# Fitting a minibinder to a Cohaesibacter Tat pathway signal sequence domain protein

A proline sits at the end of a strand, with an aspartate two residues before it and another just after. Its ring offers a small nonpolar surface amid negative charge, and a second strand nearby adds phenylalanine, methionines and another aspartate. This is our site on a Tat pathway signal sequence domain protein from Cohaesibacter.

Target sequence: MRTLIFSTVVSCLTLIQPALAQQGGSLDLELNNSVQHDGVCRLSFMVRNGLTVPVKDVGLEVVLLNKDGLAQDFMMLRTGELIKGKRRVRQFDLPDVSCGDIGEILINDVADCQGEGLSPANCLAVLSASSRTSIKLGL

Our starting point is a helical minibinder of 76 residues.

Starting sequence: NERRAEIRAEVEERAKEVLEENGYMPQGRSYQKFISSVMDKIDNASDEEVEAFLEEFRAEGGDPSAQYAVLIDFIQ

Folding the sequences together gives this model.
Amino acid sequence: MRTLIFSTVVSCLTLIQPALAQQGGSLDLELNNSVQHDGVCRLSFMVRNGLTVPVKDVGLEVVLLNKDGLAQDFMMLRTGELIKGKRRVRQFDLPDVSCGDIGEILINDVADCQGEGLSPANCLAVLSASSRTSIKLGL
Amino acid sequence: NERRAEIRAEVEERAKEVLEENGYMPQGRSYQKFISSVMDKIDNASDEEVEAFLEEFRAEGGDPSAQYAVLIDFIQ
Repeated sequence: MRTLIFSTVVSCLTLIQPALAQQGGSLDLELNNSVQHDGVCRLSFMVRNGLTVPVKDVGLEVVLLNKDGLAQDFMMLRTGELIKGKRRVRQFDLPDVSCGDIGEILINDVADCQGEGLSPANCLAVLSASSRTSIKLGL
Repeated sequence: NERRAEIRAEVEERAKEVLEENGYMPQGRSYQKFISSVMDKIDNASDEEVEAFLEEFRAEGGDPSAQYAVLIDFIQ
């Protein structure tokens, strides 16, 4: 009596793929300018809808860090309505701030993202940040 | 004194609303510094300057972007 038991090892490789929808385009936020007027620093942000759908509104919480990396200020940047390809400038005036004392600006949160098929989570996933100034704008 | 206090209270209430409509967050240093700068200007500027500001600020009532511009011009 020869009982040959062949054990077939089925290797089940589960590939955990990130469930990221690859979609063309981006939401763009650019620190476009910083200008000192006496004791007031004026920051100008350019927003662009690079998505394929209209944006009704996007709310971005923006945090200013000093040169030591400490949070100094909190602002809500709201885009308003942006049709496909639309750009808009939003400005903030910072009393008693030297522009040279700003270390970095952080997009801390997507608090709101309104439009067809839009949510804070998927808007964050397609958000792009840049700066034309010496002040870094980061995610 | 009583007139200035009345102006101060009216402007402070509306200026906070205007700043929030323009994206300033109450916990932020710029919100608090902006408000204190407006209040300090009301306390220290001439009667003529304060009344001219108040007239312009009220004239733009209902338009937070225009009222914001009046506020920034006043503290500069």

All structures and binding outcomes here are computational estimates, and none has been measured.

The binder meets the target through the loop after helix 1, the start of helix 2 and part of helix 4. Every mutation is in the binder, and each design is compared with the parent sequence, meaning the best one so far.

## 1. Position 75 in helix 4

Is I75Y expected to raise or lower affinity? It is expected to lower it sharply. Ile75 only grazes the target's Pro95. Tyrosine reaches the target's Asp93 with a hydrogen bond, while the binder's Tyr68 loses one to that residue. The exchange does not explain so large a drop, though the ring may be too bulky here.

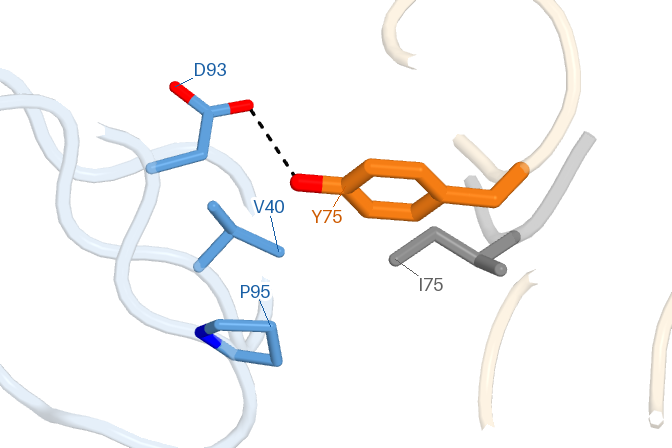
I75Y near the target's Val40, Asp93 and Pro95, with the old side chain gray, the new one orange and target residues blue. In every panel, a dashed line is a polar contact in that particular model; the description keeps to bonds found in a majority of the models.

## 2. Position 30 in helix 2

Is the S30D variant a weaker or stronger partner? Much weaker, the prediction suggests. Ser30 hydrogen-bonds to the target's Asp73 through both backbone and side chain. With aspartate, no reliable bound arrangement emerges, plausibly because a hydroxyl donor gives way to a carboxylate facing another carboxylate.

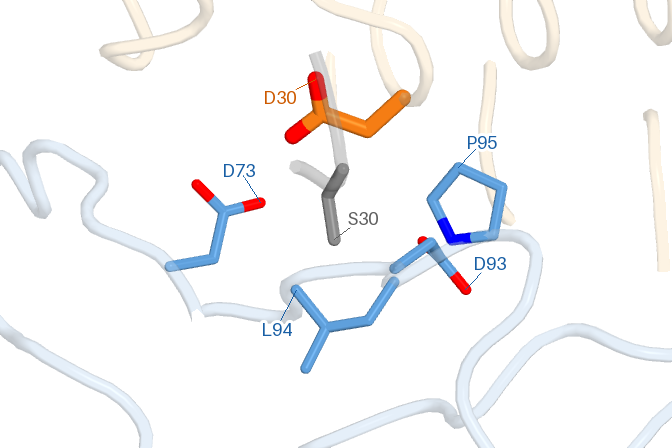
S30D with the target's Asp73, Asp93, Leu94 and Pro95.

## 3. Position 29 in helix 2

Should we consider R29E a downgrade from the parent sequence? Yes, a predicted downgrade. Arg29 hydrogen-bonds to the target's Gln72, whereas glutamate merely rests against it. The backbone bond to the target's Asp73 survives. Elsewhere, the binder's Lys33 gains a bond to the target's Asp96 backbone, and Tyr68 loses one to Asp93. Arginine's hydrogen bonding seems to matter.

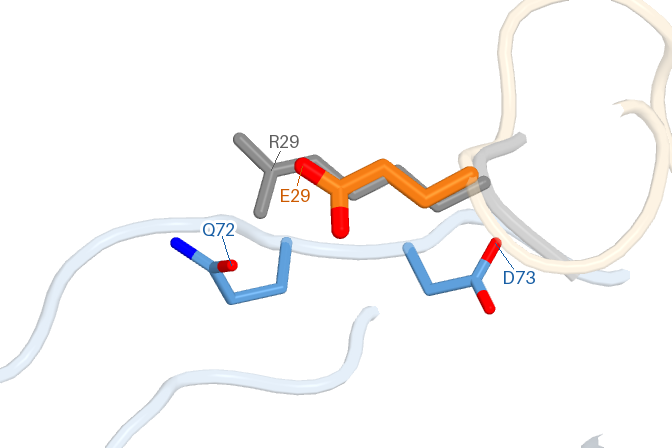
R29E beside the target's Gln72 and Asp73.

## 4. Positions 29, 30, 34 and 72

Would you estimate that R29S, S30D, F34V and I72F together improve, impair or maintain binding? They likely impair it severely. The binder shifts: Ser29 bonds to the target's Phe74 backbone, and Asp30 lies against Met75 and Leu94, both leaving Asp73. Val34 still meets Pro95, while Phe72 adds His37 and Arg42 to its Asp93 contact.

The binder's Gly23 and Met25 trade the target's Phe74–Met76 stretch for Arg78, and Lys33 gains a salt bridge to Asp73. New contacts need not mean a better fit. S30D is a suspect, given its result alone, but we cannot apportion blame.

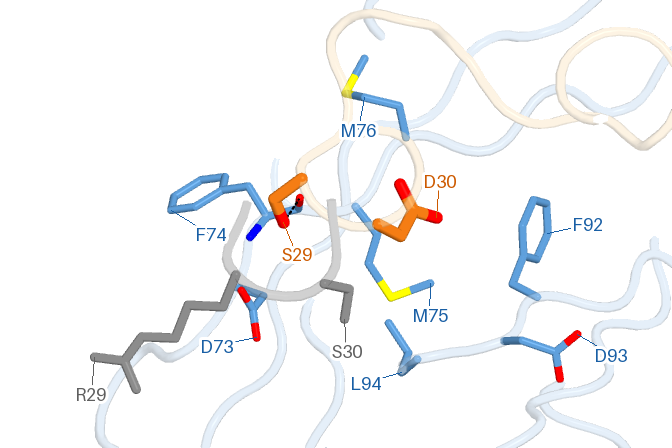
S30D and R29S with the target's Asp73 to Met76 and Phe92 to Leu94.

## 5. Position 28 in the loop

Does G28K make the association less stable? Yes, it is predicted to be far less stable. Gly28 only brushes the target's Asp73 and Phe74, yet the lysine design finds no dependable placement. Glycine may supply a tight turn or close approach that a side chain obstructs, even one charged to suit this acidic surface.

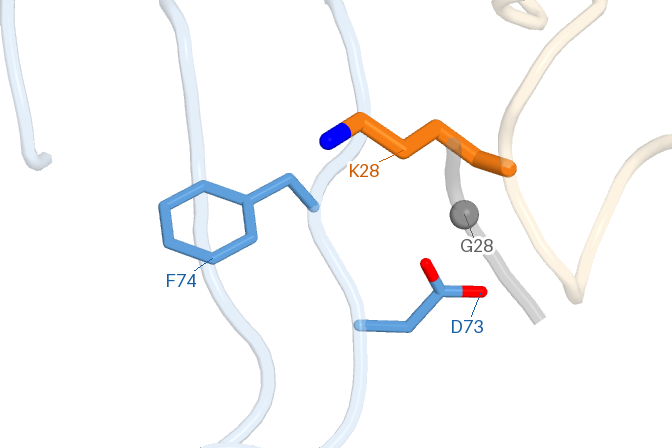
G28K next to the target's Asp73 and Phe74.

## 6. Position 29 in helix 2

Is R29K expected to enhance or reduce affinity? It is expected to reduce it greatly. Lysine keeps the positive charge and the backbone bond to the target's Asp73, but loses the hydrogen bond to Gln72. Charge alone seems insufficient without arginine's reach and multiple donors. The contacts leave unclear why lysine fares worse than glutamate.

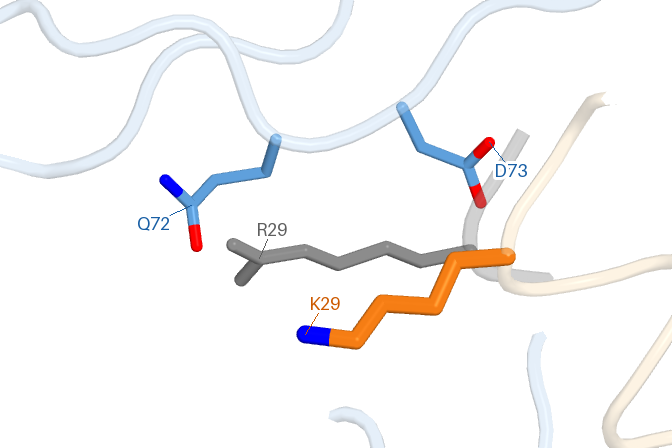
R29K beside the target's Gln72 and Asp73.

## 7. Positions 24, 30, 34 and 72

Do Y24F, S30M, F34W and I72T make a weaker or stronger partner? A much weaker one, by prediction. Phe24 still touches the target's Phe92 and adds Met75, but lacks the hydroxyl that bonded to the Asp93 backbone. Met30 gives up serine's side-chain bond to Asp73 and leans on Asp73, Leu94 and Val97.

Trp34 stays on Pro95, both it and Thr72 gain hydrogen bonds to Asp93, and the binder's Arg29 gains a salt bridge to Asp73. The two lost hydroxyls may outweigh these gains, though no mutation is isolated.

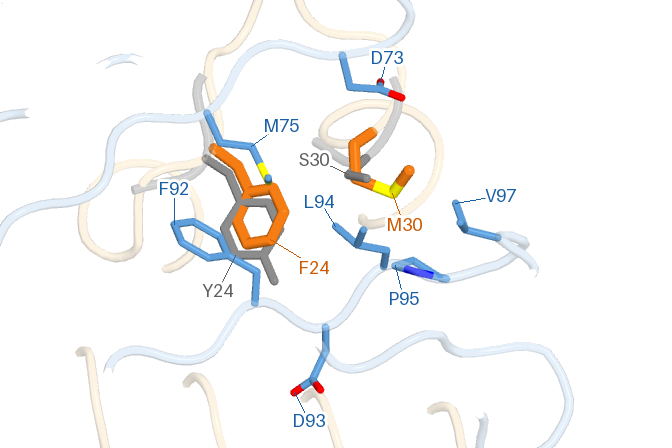
S30M and Y24F with the target's Asp73, Met75, Phe92 to Pro95 and Val97.

## 8. Position 68 in helix 4

Is Y68L a step down from the parent sequence? No, it is a predicted step up, and it becomes the new parent sequence. Tyr68 hydrogen-bonds to both backbone and side chain of the target's Asp93, while leucine makes no lasting target contact. The binder's Ser30, however, now touches Pro95. Perhaps removing the ring lets helix 2 settle better. A hydrogen bond in a model is not always worth keeping.

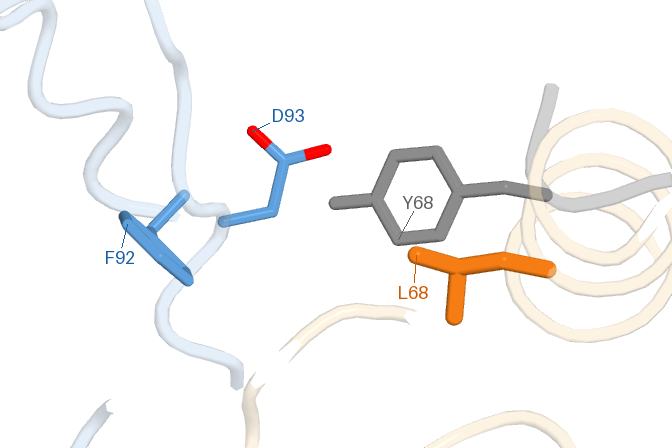
Y68L near the target's Phe92 and Asp93.

## 9. Positions 27 to 30

Are Q27Y, G28A, R29K and S30M together likely to improve, impair or maintain binding? They likely impair it badly, leaving no trustworthy bound model. In the current parent sequence, Gln27 rests on the target's Phe74, Gly28 lies close by and Ser30 holds Asp73. Arg29 spans the site, bonding to Gln72, Asp73 and the backbones of Pro95 and Asp96, with a salt bridge to Asp96. R29K is already costly alone, so we learn little about the other three.

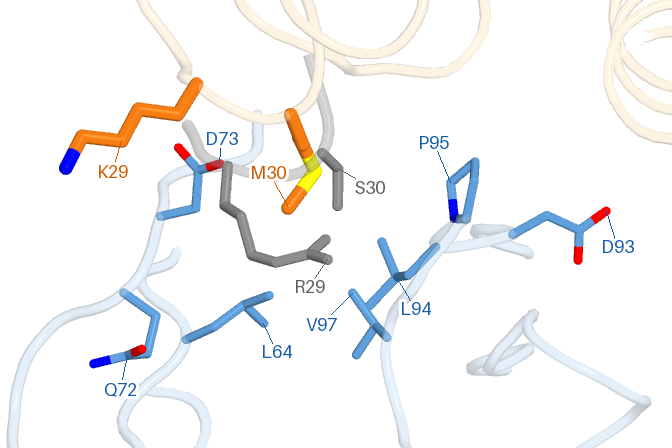
S30M and R29K with target residues including Gln72, Asp73 and Asp93 to Pro95.

## 10. Positions 22, 27, 31 and 33

Do N22A, Q27A, Y31F and K33Q destabilize the association? Yes, heavily in the prediction, which cannot place the binder with confidence. Asn22 barely reaches the target's Phe92, Gln27 lies on Phe74, and Tyr31 has no regular target contact. Lys33 rests on Pro95 and Asp96 and forms a salt bridge with the latter. Losing that charge is a plausible cause, but only one of several.

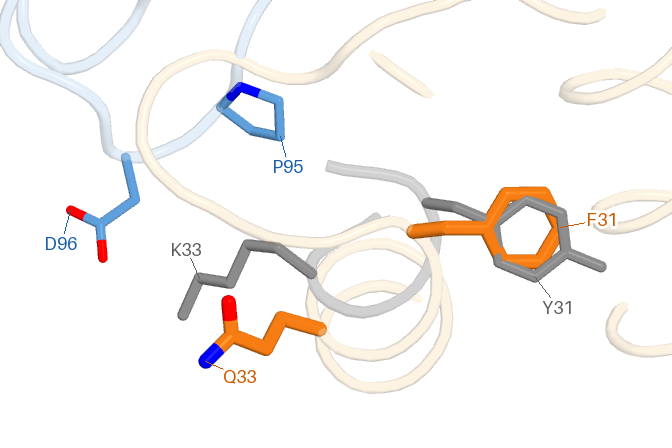
K33Q and Y31F, laid onto the earlier design's pose, with the target's Pro95 and Asp96.

## 11. Position 34 in helix 2

Is F34I expected to raise or lower affinity? It is expected to raise it, and the mutation joins Y68L in the parent sequence. Both side chains sit against the target's Pro95, and the binder's Ser30 now loses its contact there. The contacts do not explain the gain, although compact isoleucine may fit the proline ring more comfortably.

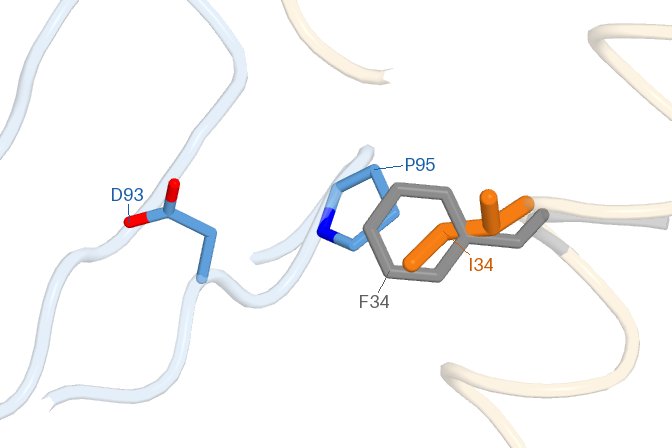
F34I beside the target's Asp93 and Pro95.

## 12. Positions 20, 70, 73 and 75

Do E20L, V70I, D73E and I75G give a weaker or stronger partner? Stronger, the prediction suggests, so all four enter the parent sequence. The binder's position 20 in helix 1 and positions 70 and 73 in helix 4 make no persistent target contact before or after. Gly75 gives up isoleucine's faint touch on the target's Pro95. The benefit may come from the binder's own packing or from less bulk at 75, but no single mutation can take credit.

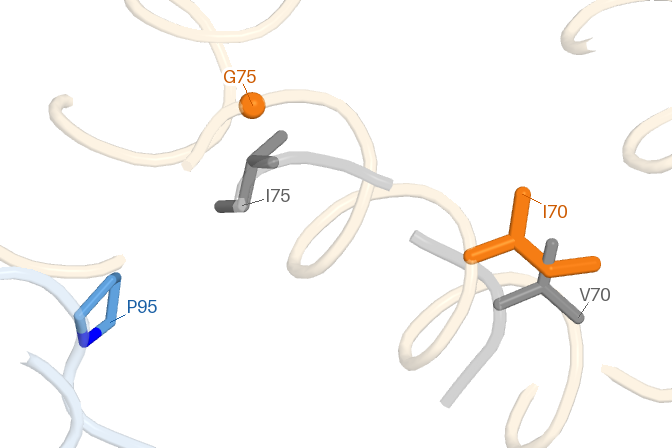
I75G and V70I with the target's Pro95.

## 13. Position 33 in helix 2

Should K33E count as a downgrade? Yes, a large predicted downgrade. Lys33 lies along the target's Pro95 and pairs with Asp96, and with glutamate no credible complex emerges. The mutation probably turns attraction into repulsion, which supports our suspicion about K33Q.

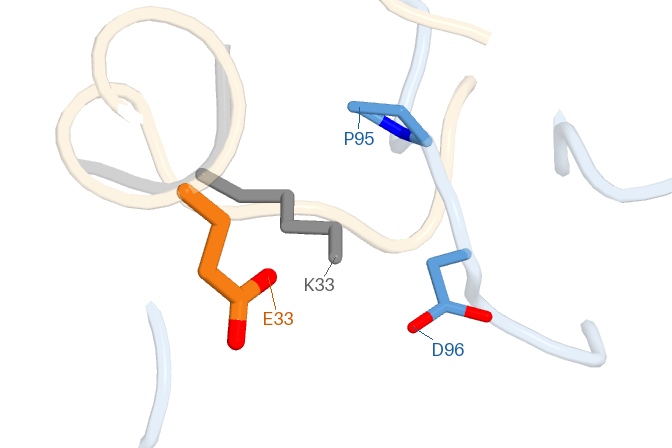
K33E, laid onto the earlier design's pose, with the target's Pro95 and Asp96.

## 14. Position 29 in helix 2

Would you estimate that R29L improves, impairs or maintains binding? It likely impairs it. Leucine keeps the backbone bonds to the target's Gln72 and Asp73 and nestles against Gln72. It cannot reproduce arginine's bonds to the Pro95 and Asp96 backbones, or the salt bridge. The main chain apparently anchors this position, while arginine adds a reach across the site.

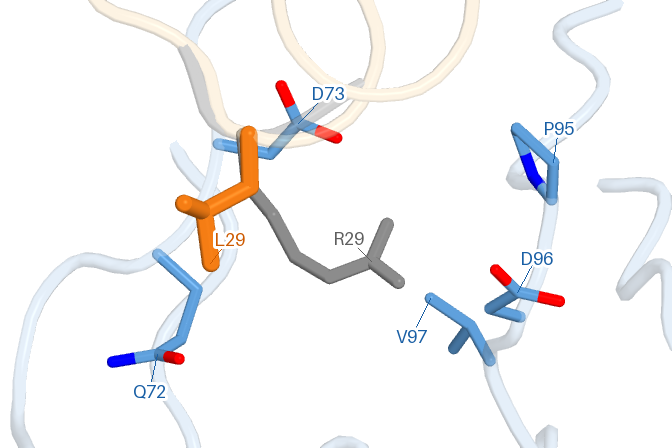
R29L with the target's Gln72, Asp73, Pro95, Asp96 and Val97.

## 15. Positions 23, 27, 34 and 72

Do G23R, Q27D, I34M and I72L make the association less stable? Yes, far less stable in the model, with no convincing placement. In the parent sequence, Gly23 pairs backbone to backbone with the target's Met76, while Gln27, Ile34 and Ile72 rest on Phe74, Pro95 and Asp93, respectively. Crowding at 23 or added negative charge at 27 could contribute, but we cannot separate them.

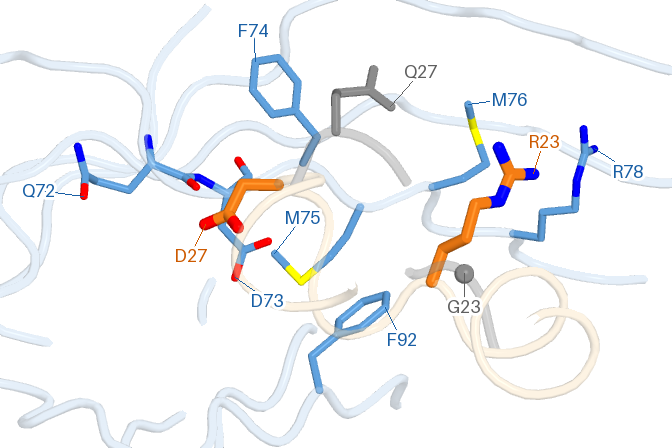
G23R and Q27D, laid onto the earlier design's pose, with target residues including Gln72 to Met76, Arg78 and Phe92.

## 16. Position 28 in the loop

Is G28L expected to enhance or reduce affinity? It is expected to reduce it drastically. Gly28 skims the target's Gln72, Asp73 and Phe74, and with leucine the bound arrangement becomes uncertain. Charged and nonpolar replacements now fare alike, which points to limited room or backbone geometry.

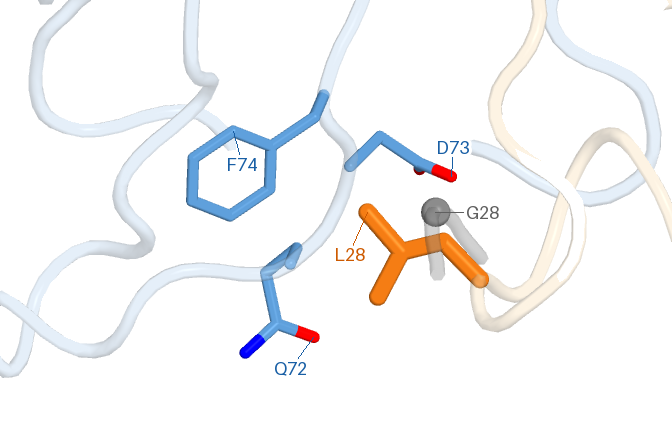
G28L next to the target's Gln72, Asp73 and Phe74.

## 17. Position 23 in the loop

Is the G23I variant a weaker or stronger partner? Far weaker, by prediction, and without a well-defined complex. Gly23 makes a backbone hydrogen bond with the target's Met76. Isoleucine has the same backbone groups, but its branched side chain may forbid the turn that presents them.

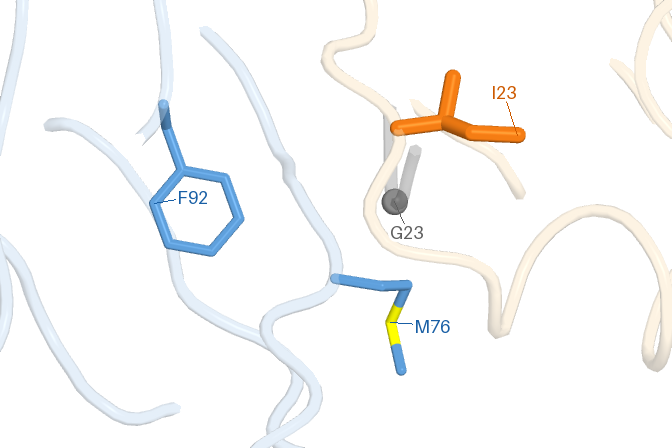
G23I near the target's Met76 and Phe92.

## What this target wants

The best design is design 12, carrying E20L, F34I, Y68L, V70I, D73E and I75G. It is predicted to bind far better than the start, with a confidently modelled interface.

Final sequence: NERRAEIRAEVEERAKEVLLENGYMPQGRSYQKIISSVMDKIDNASDEEVEAFLEEFRAEGGDPSAQLAILIEFGQ

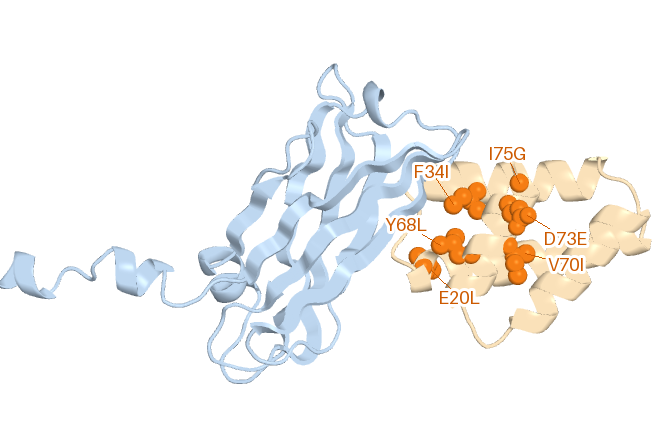
The final complex, with the target pale blue, the binder pale orange and side chains that differ from the start as orange spheres.

The predictions favor a loop that lies closely along the target's Gln72–Met76 strand, with glycine at binder positions 23 and 28. Between them, Tyr24 covers the target's Phe92 and bonds to the Asp93 backbone. Met25 touches Glu61, Phe74 and Met75 and pairs with the Phe74 backbone, while Gln27 rests on Phe74. These three are retained, though never tested singly.

In helix 2, the predictions favor arginine at 29 to span the site, a small hydroxyl at 30 for the target's Asp73, and a positive side chain at 33 for Asp96. At 34, isoleucine is preferred to phenylalanine against Pro95. Helix 4 seems to need only light contact, with Ile72 on the target's Asp93 and leucine rather than tyrosine at 68.

They disfavor acidic residues at 29, 30 and 33, lysine or leucine in place of Arg29, bulky replacements for either loop glycine, and tyrosine at 75. Preserving the close fit of the loop and helix 2 appears to matter more than adding contacts.